# Designing a nanobody against a RimJ/RimL family N-acetyltransferase

The target is a RimJ/RimL family protein N-acetyltransferase from Bacillaceae.

Target sequence: MNLNLSTERLHLRPFNPSDAPRVQILANDPRIAETTLNIPYPYSLDDAKSWIDRHSTFIENGEIYPFAIVIRDTNEFVGAISIRPEYRHKRGEIAYWIGQKFWNKGYMTEAAERVVQFGFETLELHKIWGMSLTFNPASGKVLTKVGMTKEGTLREHFYKDGKFLNVDMFGMSKSE

Starting nanobody, numbered sequentially rather than by an antibody scheme: EVQLVESGGGLVQAGGSLRLSCVASGISSSTNYMAWYRQPPGNERDWVATIAEDDTFYADSVKGRFTVSRDNAKNTLYLQMNSLEPEDTATYYCWDLIEEIWGQGTLVTVSS

Computed backbone of the complex, before any changes:
Amino acid sequence: MNLNLSTERLHLRPFNPSDAPRVQILANDPRIAETTLNIPYPYSLDDAKSWIDRHSTFIENGEIYPFAIVIRDTNEFVGAISIRPEYRHKRGEIAYWIGQKFWNKGYMTEAAERVVQFGFETLELHKIWGMSLTFNPASGKVLTKVGMTKEGTLREHFYKDGKFLNVDMFGMSKSE
Amino acid sequence: EVQLVESGGGLVQAGGSLRLSCVASGISSSTNYMAWYRQPPGNERDWVATIAEDDTFYADSVKGRFTVSRDNAKNTLYLQMNSLEPEDTATYYCWDLIEEIWGQGTLVTVSS
């Protein structure tokens, strides 16, 4: 299975241990922690190392396919996107984050379009879906731009940092 | 303003060794998160090695031959290069991951 994906401006690839310092520096931002479910603040170098260390098992077992998002021309790491297949139901969840200084440049939409294609064509999934926090409309726009439809809002569905969080659910099925 | 100055480059025969230095200076200068890159003639810059806190990371092409280290008292980053090969010929740059600045580079030429 080829896990090296390309877009017009981006290279999507598996992480390696040497990515940990770049991941730590970029993810250690309160704006990223506020807009994601699973990224704490502060985010340590050990957090980055531990997260990357789990990837080989995830990929080997087909549980999650994490991709580093890299700008091809500069080789600069900008964020992460993953797809988690649930083959019993032929569906996959995408989840992503991008460093604050790379927001609003279309990078996440471009990466998400490519990962959706990977999910339908390589993983042979029928449905791809994602969630966005309701107070983060930019994330919801990414999901809409890649072709997903908002399917509902789950009120107070997650608990993080003393707060109950609303999420919007988005999905798309493989076109015929 | 943080400034990085590399030194220690030169001409060396294949199989030889060199030690590069990168001195960091200026307000807020630090060597805790630093990297070495190299630019072969006519090519793009390639990552070589990173030191982050107490951890070191190496490109596959240099593992076992190159060692990155630092001396915090001197605000200096080092690259010890052993078993040099002609393909190691490049201008070597240090990079501060936090301040996002480059040094001016030092040329290493490895003759066959």

All structures and binding effects here are computed, and only experiments could confirm them.

## Step 1

What does Leu97Phe do in the nanobody's CDR3 loop?

Prediction: It weakens binding. Leu97 rests against the target's Ile25, whereas the mutant has no reliable docked arrangement. Both side chains are hydrophobic, so the larger, flatter ring may fit poorly in these surroundings. The starting design remains the parent, the design on which the next mutations are made.

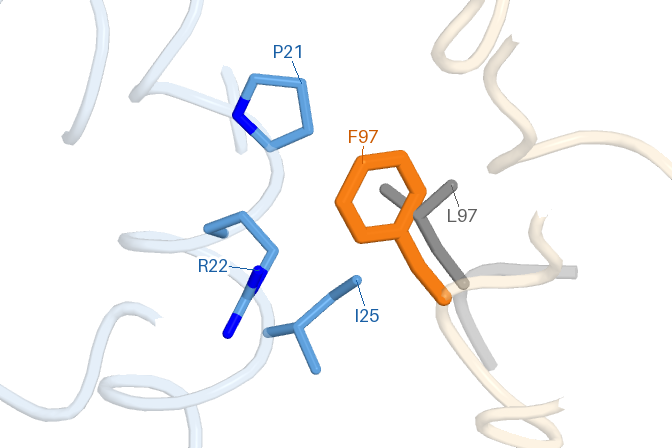
Leu97Phe beside target Pro21, Arg22 and Ile25, with the old side chain gray, the new one orange and target residues blue. Dashes in these pictures mark polar contacts in a single prediction; only those that persist from model to model count as bonds in the text.

## Step 2

How does CDR3 respond to Leu97Ile+Ile98Gln+Glu100Gln?

Prediction: The modelled interaction gets weaker. In the parent, Leu97 and, marginally, Ile98 meet the target's Ile25, while Glu100 forms a salt bridge with target Lys101 near the like-charged Glu76. Neutral glutamine would remove both attraction and repulsion, but the mutant's placement is too uncertain to tell what matters. The parent stays.

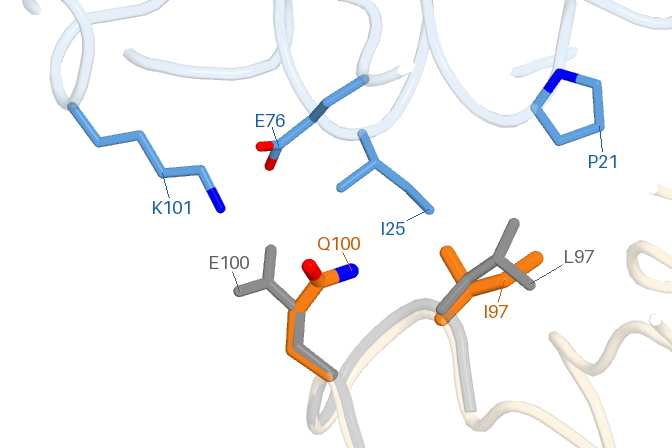
Glu100Gln and Leu97Ile, overlaid on the parent's pose, near target Ile25, Glu76 and Lys101.

## Step 3

What follows from Thr50Val+Phe57Trp in CDR2, together with Leu97Phe?

Prediction: Binding strengthens greatly, and this design becomes the parent. Phe57 lay against the target's Pro17, Ser18 and Pro21. The larger Trp57 spans Pro17, Pro21, Leu45 and Lys49 and hydrogen-bonds to the Pro17 backbone, which phenylalanine's side chain cannot do. Position 50 shifts from target Pro21 to Ser18, and position 97 from Ile25 to Pro21 and Arg22.

In the nanobody framework, Tyr37 gains a hydrogen bond to target Ser18 and Trp47 reaches Pro17. The nanobody's Asp55 stops packing against target Lys49 but keeps their salt bridge. Aromatic rings suit this proline-bearing surface, though no single mutation can take the credit. Since Leu97Phe was unfavorable alone, its effect seems to depend on its partners.

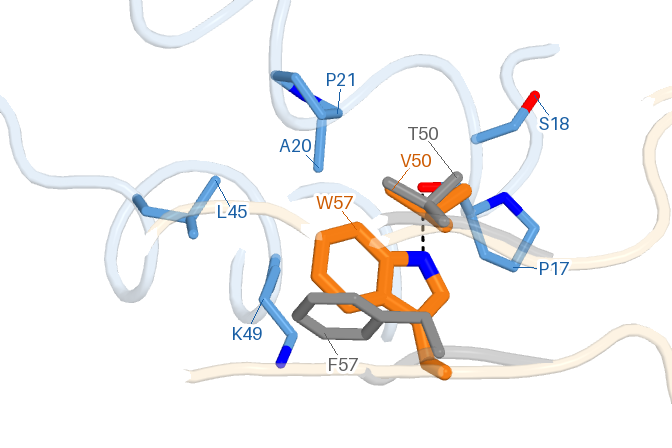
Phe57Trp and Thr50Val, with the old binder overlaid on the new pose, near target Pro17, Ser18, Pro21, Leu45 and Lys49.

## Step 4

What is the effect of Ile98Lys in CDR3?

Prediction: The modelled interaction gets much weaker, so the parent is kept. Ile98 only grazes the target's Ile25, yet with a long, charged lysine there the complex cannot be placed reliably. So light a contact does not explain so large a loss.

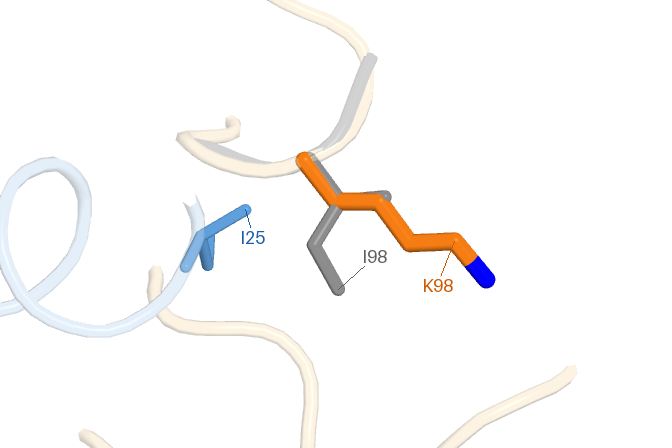
Ile98Lys, overlaid on the parent's pose, beside target Ile25.

## Step 5

How does the design fare with Asp55Asn+Trp57Leu in CDR2, plus Ile98Leu?

Prediction: Binding weakens sharply, and no dependable pose emerges. Asparagine lacks the charge that pairs Asp55 with the target's Lys49. Leucine offers neither Trp57's broad ring nor its hydrogen bond to target Pro17. Ile98Leu is a mild swap at a marginal contact. The tryptophan is a plausible cause, but it is not isolated here. The parent stands.

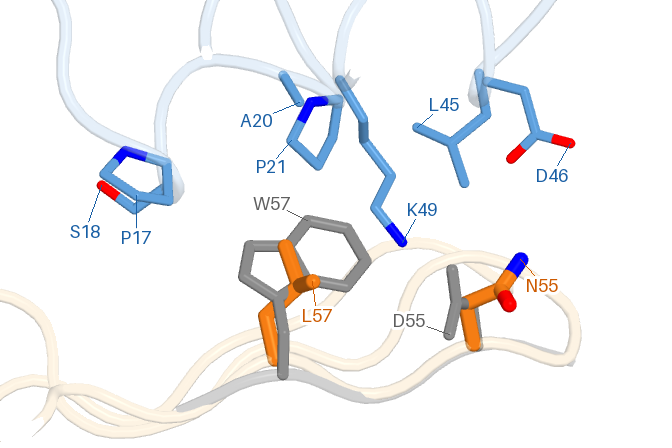
Trp57Leu and Asp55Asn, overlaid on the parent's pose, near target Pro17, Pro21, Leu45, Asp46 and Lys49.

## Step 6

What happens with Glu53Ser+Asp55Ser in CDR2, plus Phe97Tyr?

Prediction: Binding is essentially unchanged, and the parent is retained. The short serines only brush the target's Leu45 and Lys49, giving up Glu53's packing and Asp55's salt bridge but also removing a like charge near target Asp46. Tyr97 preserves the ring contacts with target Pro21 and Arg22 and adds a hydrogen bond to the Ser18 backbone. Gains and losses may cancel, or all may be small.

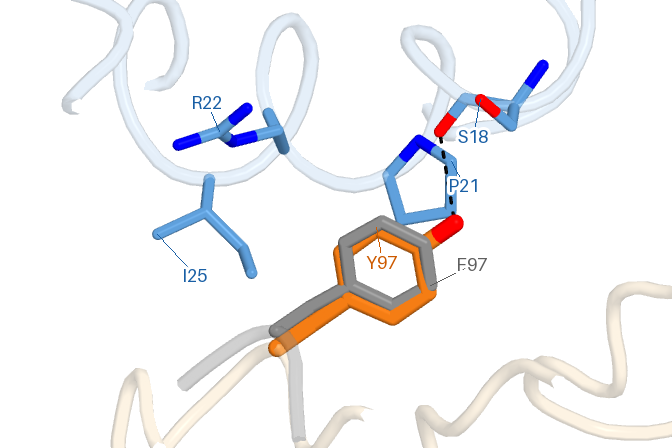
Phe97Tyr among target Ser18, Pro21, Arg22 and Ile25.

## Step 7

What does Phe97Ile+Ile98Glu+Glu100Lys do to CDR3?

Prediction: It weakens binding severely, leaving the docking uncertain and the parent in place. Isoleucine replaces the ring that lies on the target's Pro21 and Arg22, and Glu98 brings a charge near hydrophobic Ile25. In this parent, Glu100 forms a salt bridge with target Arg22. Lysine could repel that arginine even while suiting the target's nearby Glu76. Any of these changes could contribute.

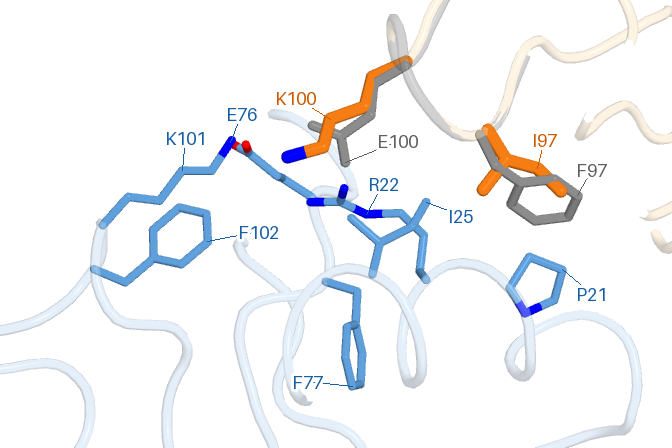
Phe97Ile and Glu100Lys, overlaid on the parent's pose, near target Pro21, Arg22, Glu76 and Lys101.

## Step 8

What comes of reversing a CDR3 charge with Glu99Arg?

Prediction: The modelled interaction stays about the same. Neither side chain makes lasting contact with the target, which probably explains why either charge is tolerated. The mutation is not carried forward.

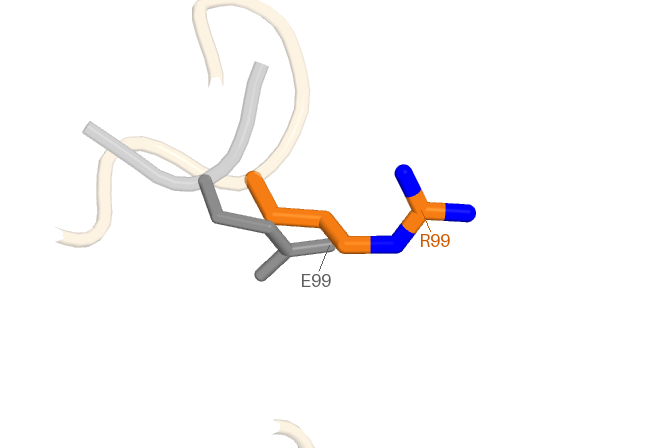
Glu99Arg, with no target residue close enough to be drawn.

## Step 9

How does Thr31Val in CDR1 affect the complex?

Prediction: Binding becomes much weaker, and the parent stays. Valine replaces a hydroxyl with a methyl group, but neither residue steadily touches the target. The nanobody's Trp57 even gains a contact with target Ala20, so the contacts leave this loss unexplained.

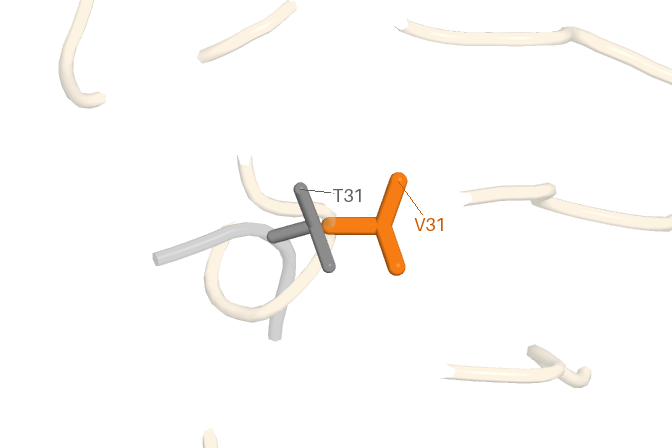
Thr31Val, with no target residue within drawing range.

## Step 10

What is the result of Trp95Lys at the base of CDR3?

Prediction: The modelled interaction gets stronger, making this the new parent. Position 95 has no persistent target contact as either a bulky aromatic or a flexible, charged residue. Elsewhere, the nanobody's Phe97 loses its packing against target Arg22. The contacts do not account for the gain, which may be an indirect effect on the loop.

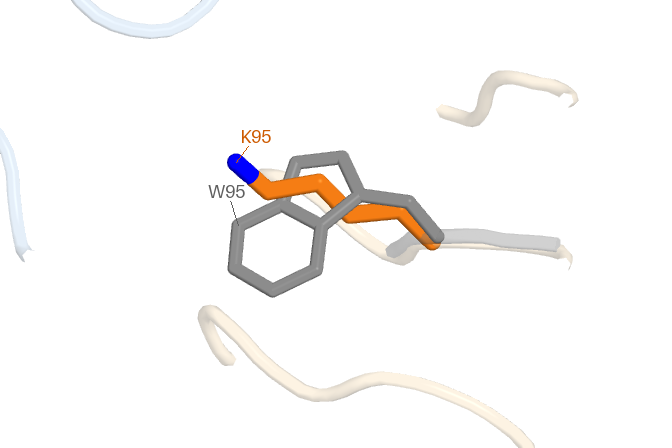
Trp95Lys, with no target residue near enough to appear.

## Step 11

What does Tyr33Leu do in CDR1?

Prediction: It weakens binding greatly. Tyr33 lies across the target's Pro21, Gln24 and Ile25 and hydrogen-bonds to Gln24, whereas the leucine mutant has no well-defined pose. Leucine is hydrophobic but has neither ring nor hydroxyl, suggesting that this helix face needs more than a greasy side chain. The parent is kept.

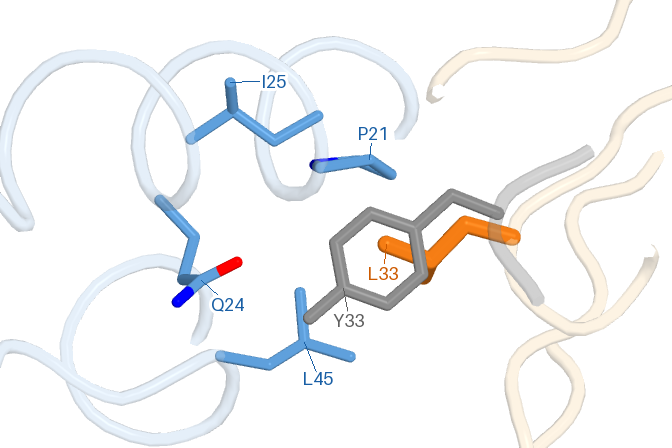
Tyr33Leu near target Pro21, Gln24, Ile25 and Leu45.

## Step 12

How does the interface respond to Trp57Ala in CDR2?

Prediction: The modelled interaction gets far weaker, and the docking becomes unreliable. Alanine's methyl group cannot stretch from the target's Pro17 and Pro21 to Leu45 and Lys49, or hydrogen-bond to the Pro17 backbone. This single mutation points to Trp57 as an anchor, and the parent retains it.

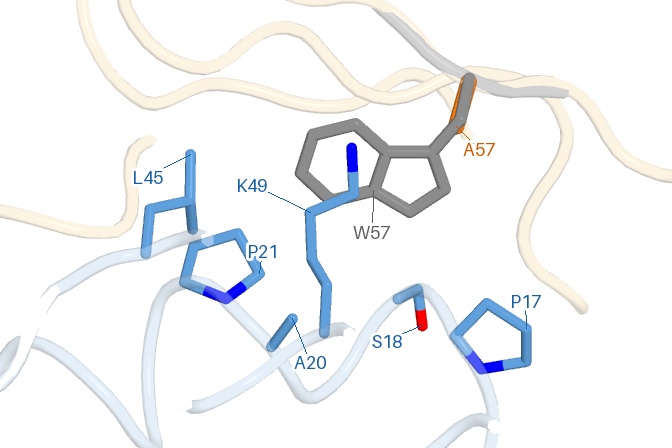
Trp57Ala, overlaid on the parent's pose, near target Pro17, Pro21, Leu45 and Lys49.

## Step 13

What follows from Ser29Ala+Ser30Asn+Val50Thr+Phe97Met, spread over all three CDR loops?

Prediction: Binding weakens substantially, so the parent stands. Positions 29 and 30 make no steady target contact before or after. Val50 touches the target's Ser18 and Pro21, but the more polar Thr50 keeps only Pro21. Flexible Met97 lies against target Ile25 instead of Pro21.

The nanobody's Tyr37, Trp47 and Ala52 lose their contacts with target Ser18, Pro17 and Leu45, respectively, while its Trp57 picks up Ser18 and its Glu100 pairs with Lys101. This resembles the starting interface, suggesting that positions 50 and 97 help set how the nanobody sits.

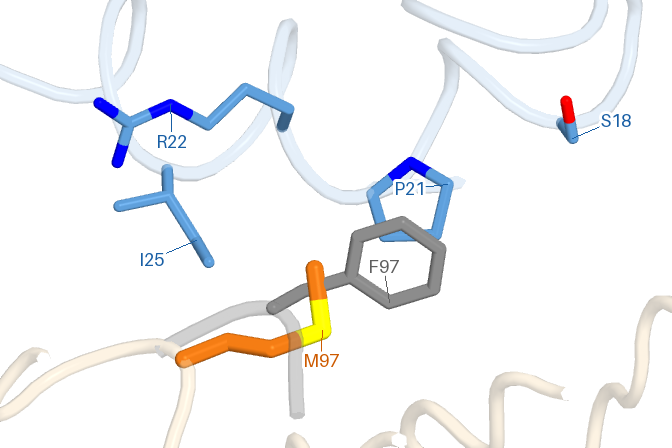
Phe97Met near target Ser18, Pro21, Arg22 and Ile25.

## Step 14

What happens when Thr31Val+Asn32Asp in CDR1 is combined with Ile98Lys+Glu99Arg in CDR3?

Prediction: Binding strengthens, and this design becomes the parent. Positions 31, 32 and 99 still have no lasting target contact. Lys98 packs against the target's Ile25 as Ile98 did, presumably through its hydrocarbon stem, and the nanobody's Ala52 loses its packing on target Leu45.

The contacts do not explain the gain. On an earlier parent, Thr31Val and Ile98Lys were each strongly unfavorable and Glu99Arg was neutral, so their effects appear to depend on the surrounding sequence.

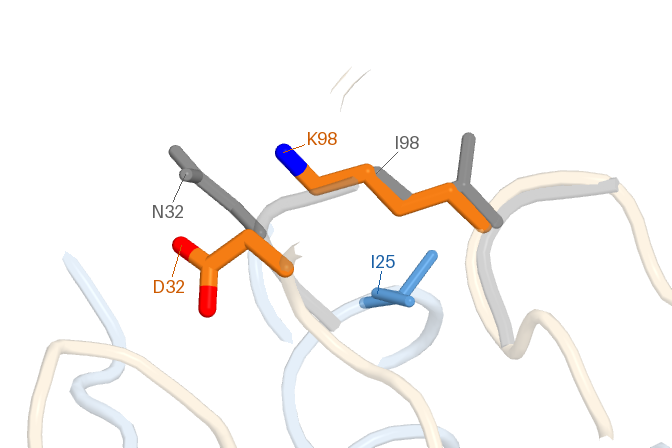
Ile98Lys and Asn32Asp, shown with target Ile25.

## Step 15

How does the design fare with Tyr33Ala+Asp55Glu+Glu100Ile?

Prediction: The modelled interaction gets much weaker. Ala33 still touches the target's Pro21 but loses Ile25 and Gln24, hydrogen bond included. The longer Glu55 keeps the salt bridge to target Lys49 while approaching the like-charged Asp46. Ile100 still packs against target Arg22 and Glu76, shedding both the salt bridge to one and the repulsion from the other. Given step 11, losing the tyrosine probably contributes. The parent stays.

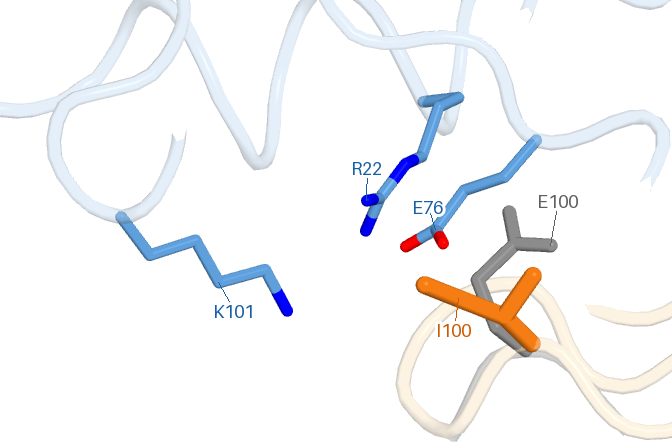
Glu100Ile near target Arg22, Glu76 and Lys101.

## Step 16

What is the effect of Tyr33Glu+Asp55Pro+Lys98Ser+Glu100Asp?

Prediction: Binding weakens greatly, with no trustworthy pose, and the parent is retained. Glu33 puts a charge where a ring covered the target's Pro21 and Ile25. Pro55 cannot form the salt bridge with target Lys49 and constrains the CDR2 backbone. Ser98 and Asp100 have less reach toward target Ile25 and Arg22, respectively. Their separate effects cannot be untangled.

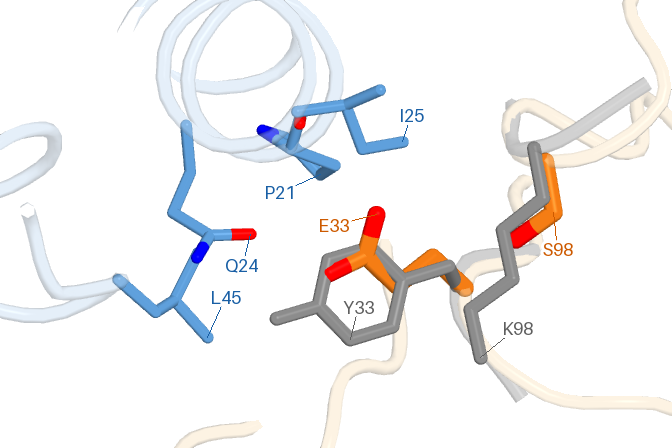
Tyr33Glu and Lys98Ser, overlaid on the parent's pose, near target Pro21, Gln24 and Ile25.

## Step 17

What does Phe97Gly do in CDR3?

Prediction: The modelled interaction gets far weaker, and the nanobody's placement becomes uncertain. Glycine removes the ring resting on the target's Pro21 and allows the backbone more freedom. Lost packing, a looser loop or both could be responsible. The parent keeps Phe97.

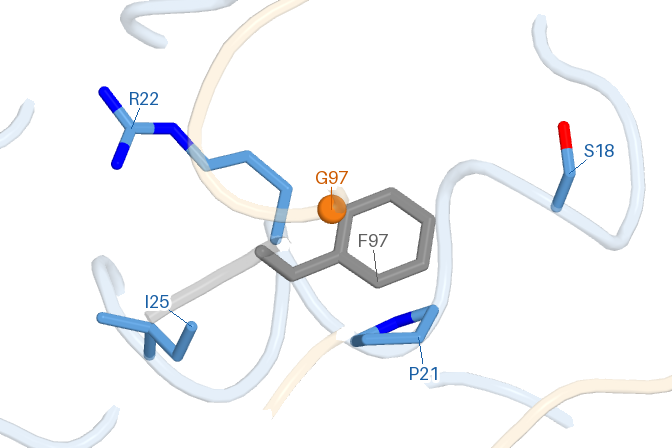
Phe97Gly near target Ser18, Pro21, Arg22 and Ile25.

## Step 18

What comes of Tyr33Phe in CDR1 with Ala52Thr+Trp57Val in CDR2?

Prediction: Binding weakens sharply, no reliable complex emerges, and the parent stands. Phe33 keeps the ring but lacks the hydroxyl for bonding to the target's Gln24. Threonine adds bulk where Ala52 only skims target Leu45, and valine is much smaller than Trp57. Step 12 suggests that losing the tryptophan could be enough, so the hydroxyl's own value remains unresolved.

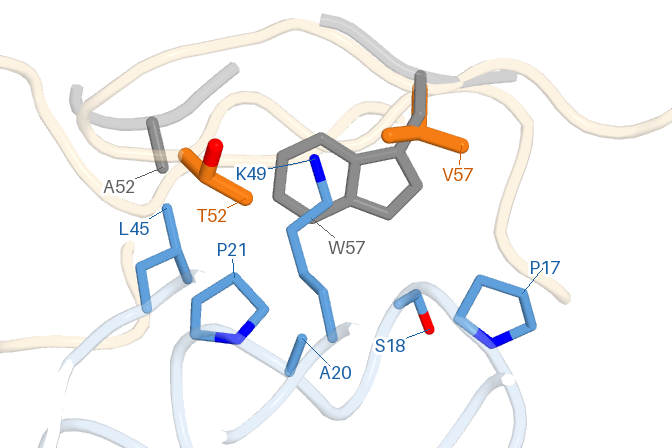
Trp57Val and Ala52Thr, overlaid on the parent's pose, near target Pro17, Pro21, Leu45 and Lys49.

## The final design and what the predictions favor

The best design comes from step 14 and carries Thr31Val+Asn32Asp+Thr50Val+Phe57Trp+Trp95Lys+Leu97Phe+Ile98Lys+Glu99Arg. Its interface is modelled with confidence, and it is predicted to bind far more strongly than the starting nanobody.

Final sequence: EVQLVESGGGLVQAGGSLRLSCVASGISSSVDYMAWYRQPPGNERDWVAVIAEDDTWYADSVKGRFTVSRDNAKNTLYLQMNSLEPEDTATYYCKDFKREIWGQGTLVTVSS

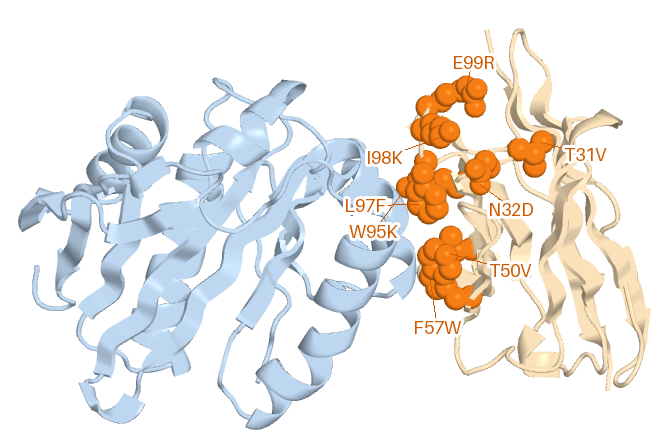
The whole final complex, with the target pale blue, the binder pale orange and side chains that differ from the start as orange spheres.

The predictions favor aromatic side chains gathered around the target's Pro21. On the nanobody, that means Tyr33 covering the helix and hydrogen-bonding to Gln24, Trp57 stretching from Pro17 to Leu45 and Lys49, and phenylalanine at 97, where tyrosine was also tolerated in one combination. The nanobody's small, hydrophobic Val50 and framework residues Tyr37 and Trp47 complete the patch around target Ser18.

At the rim, the favored design pairs Asp55 with target Lys49 and Glu100 with target Arg22, while Glu53 and Lys98 rest on target Leu45 and Ile25. Neither salt bridge was tested alone, and serines at 53 and 55 were tolerated alongside Tyr97. Lys95 helps in the models without steadily touching the target.

The main things to avoid are smaller or non-aromatic side chains at 33, 57 and 97 once this aromatic cluster is in place. Mutations at 31 and 98 are best judged in the full sequence, because the same substitutions appear in designs predicted to weaken binding and in one predicted to strengthen it.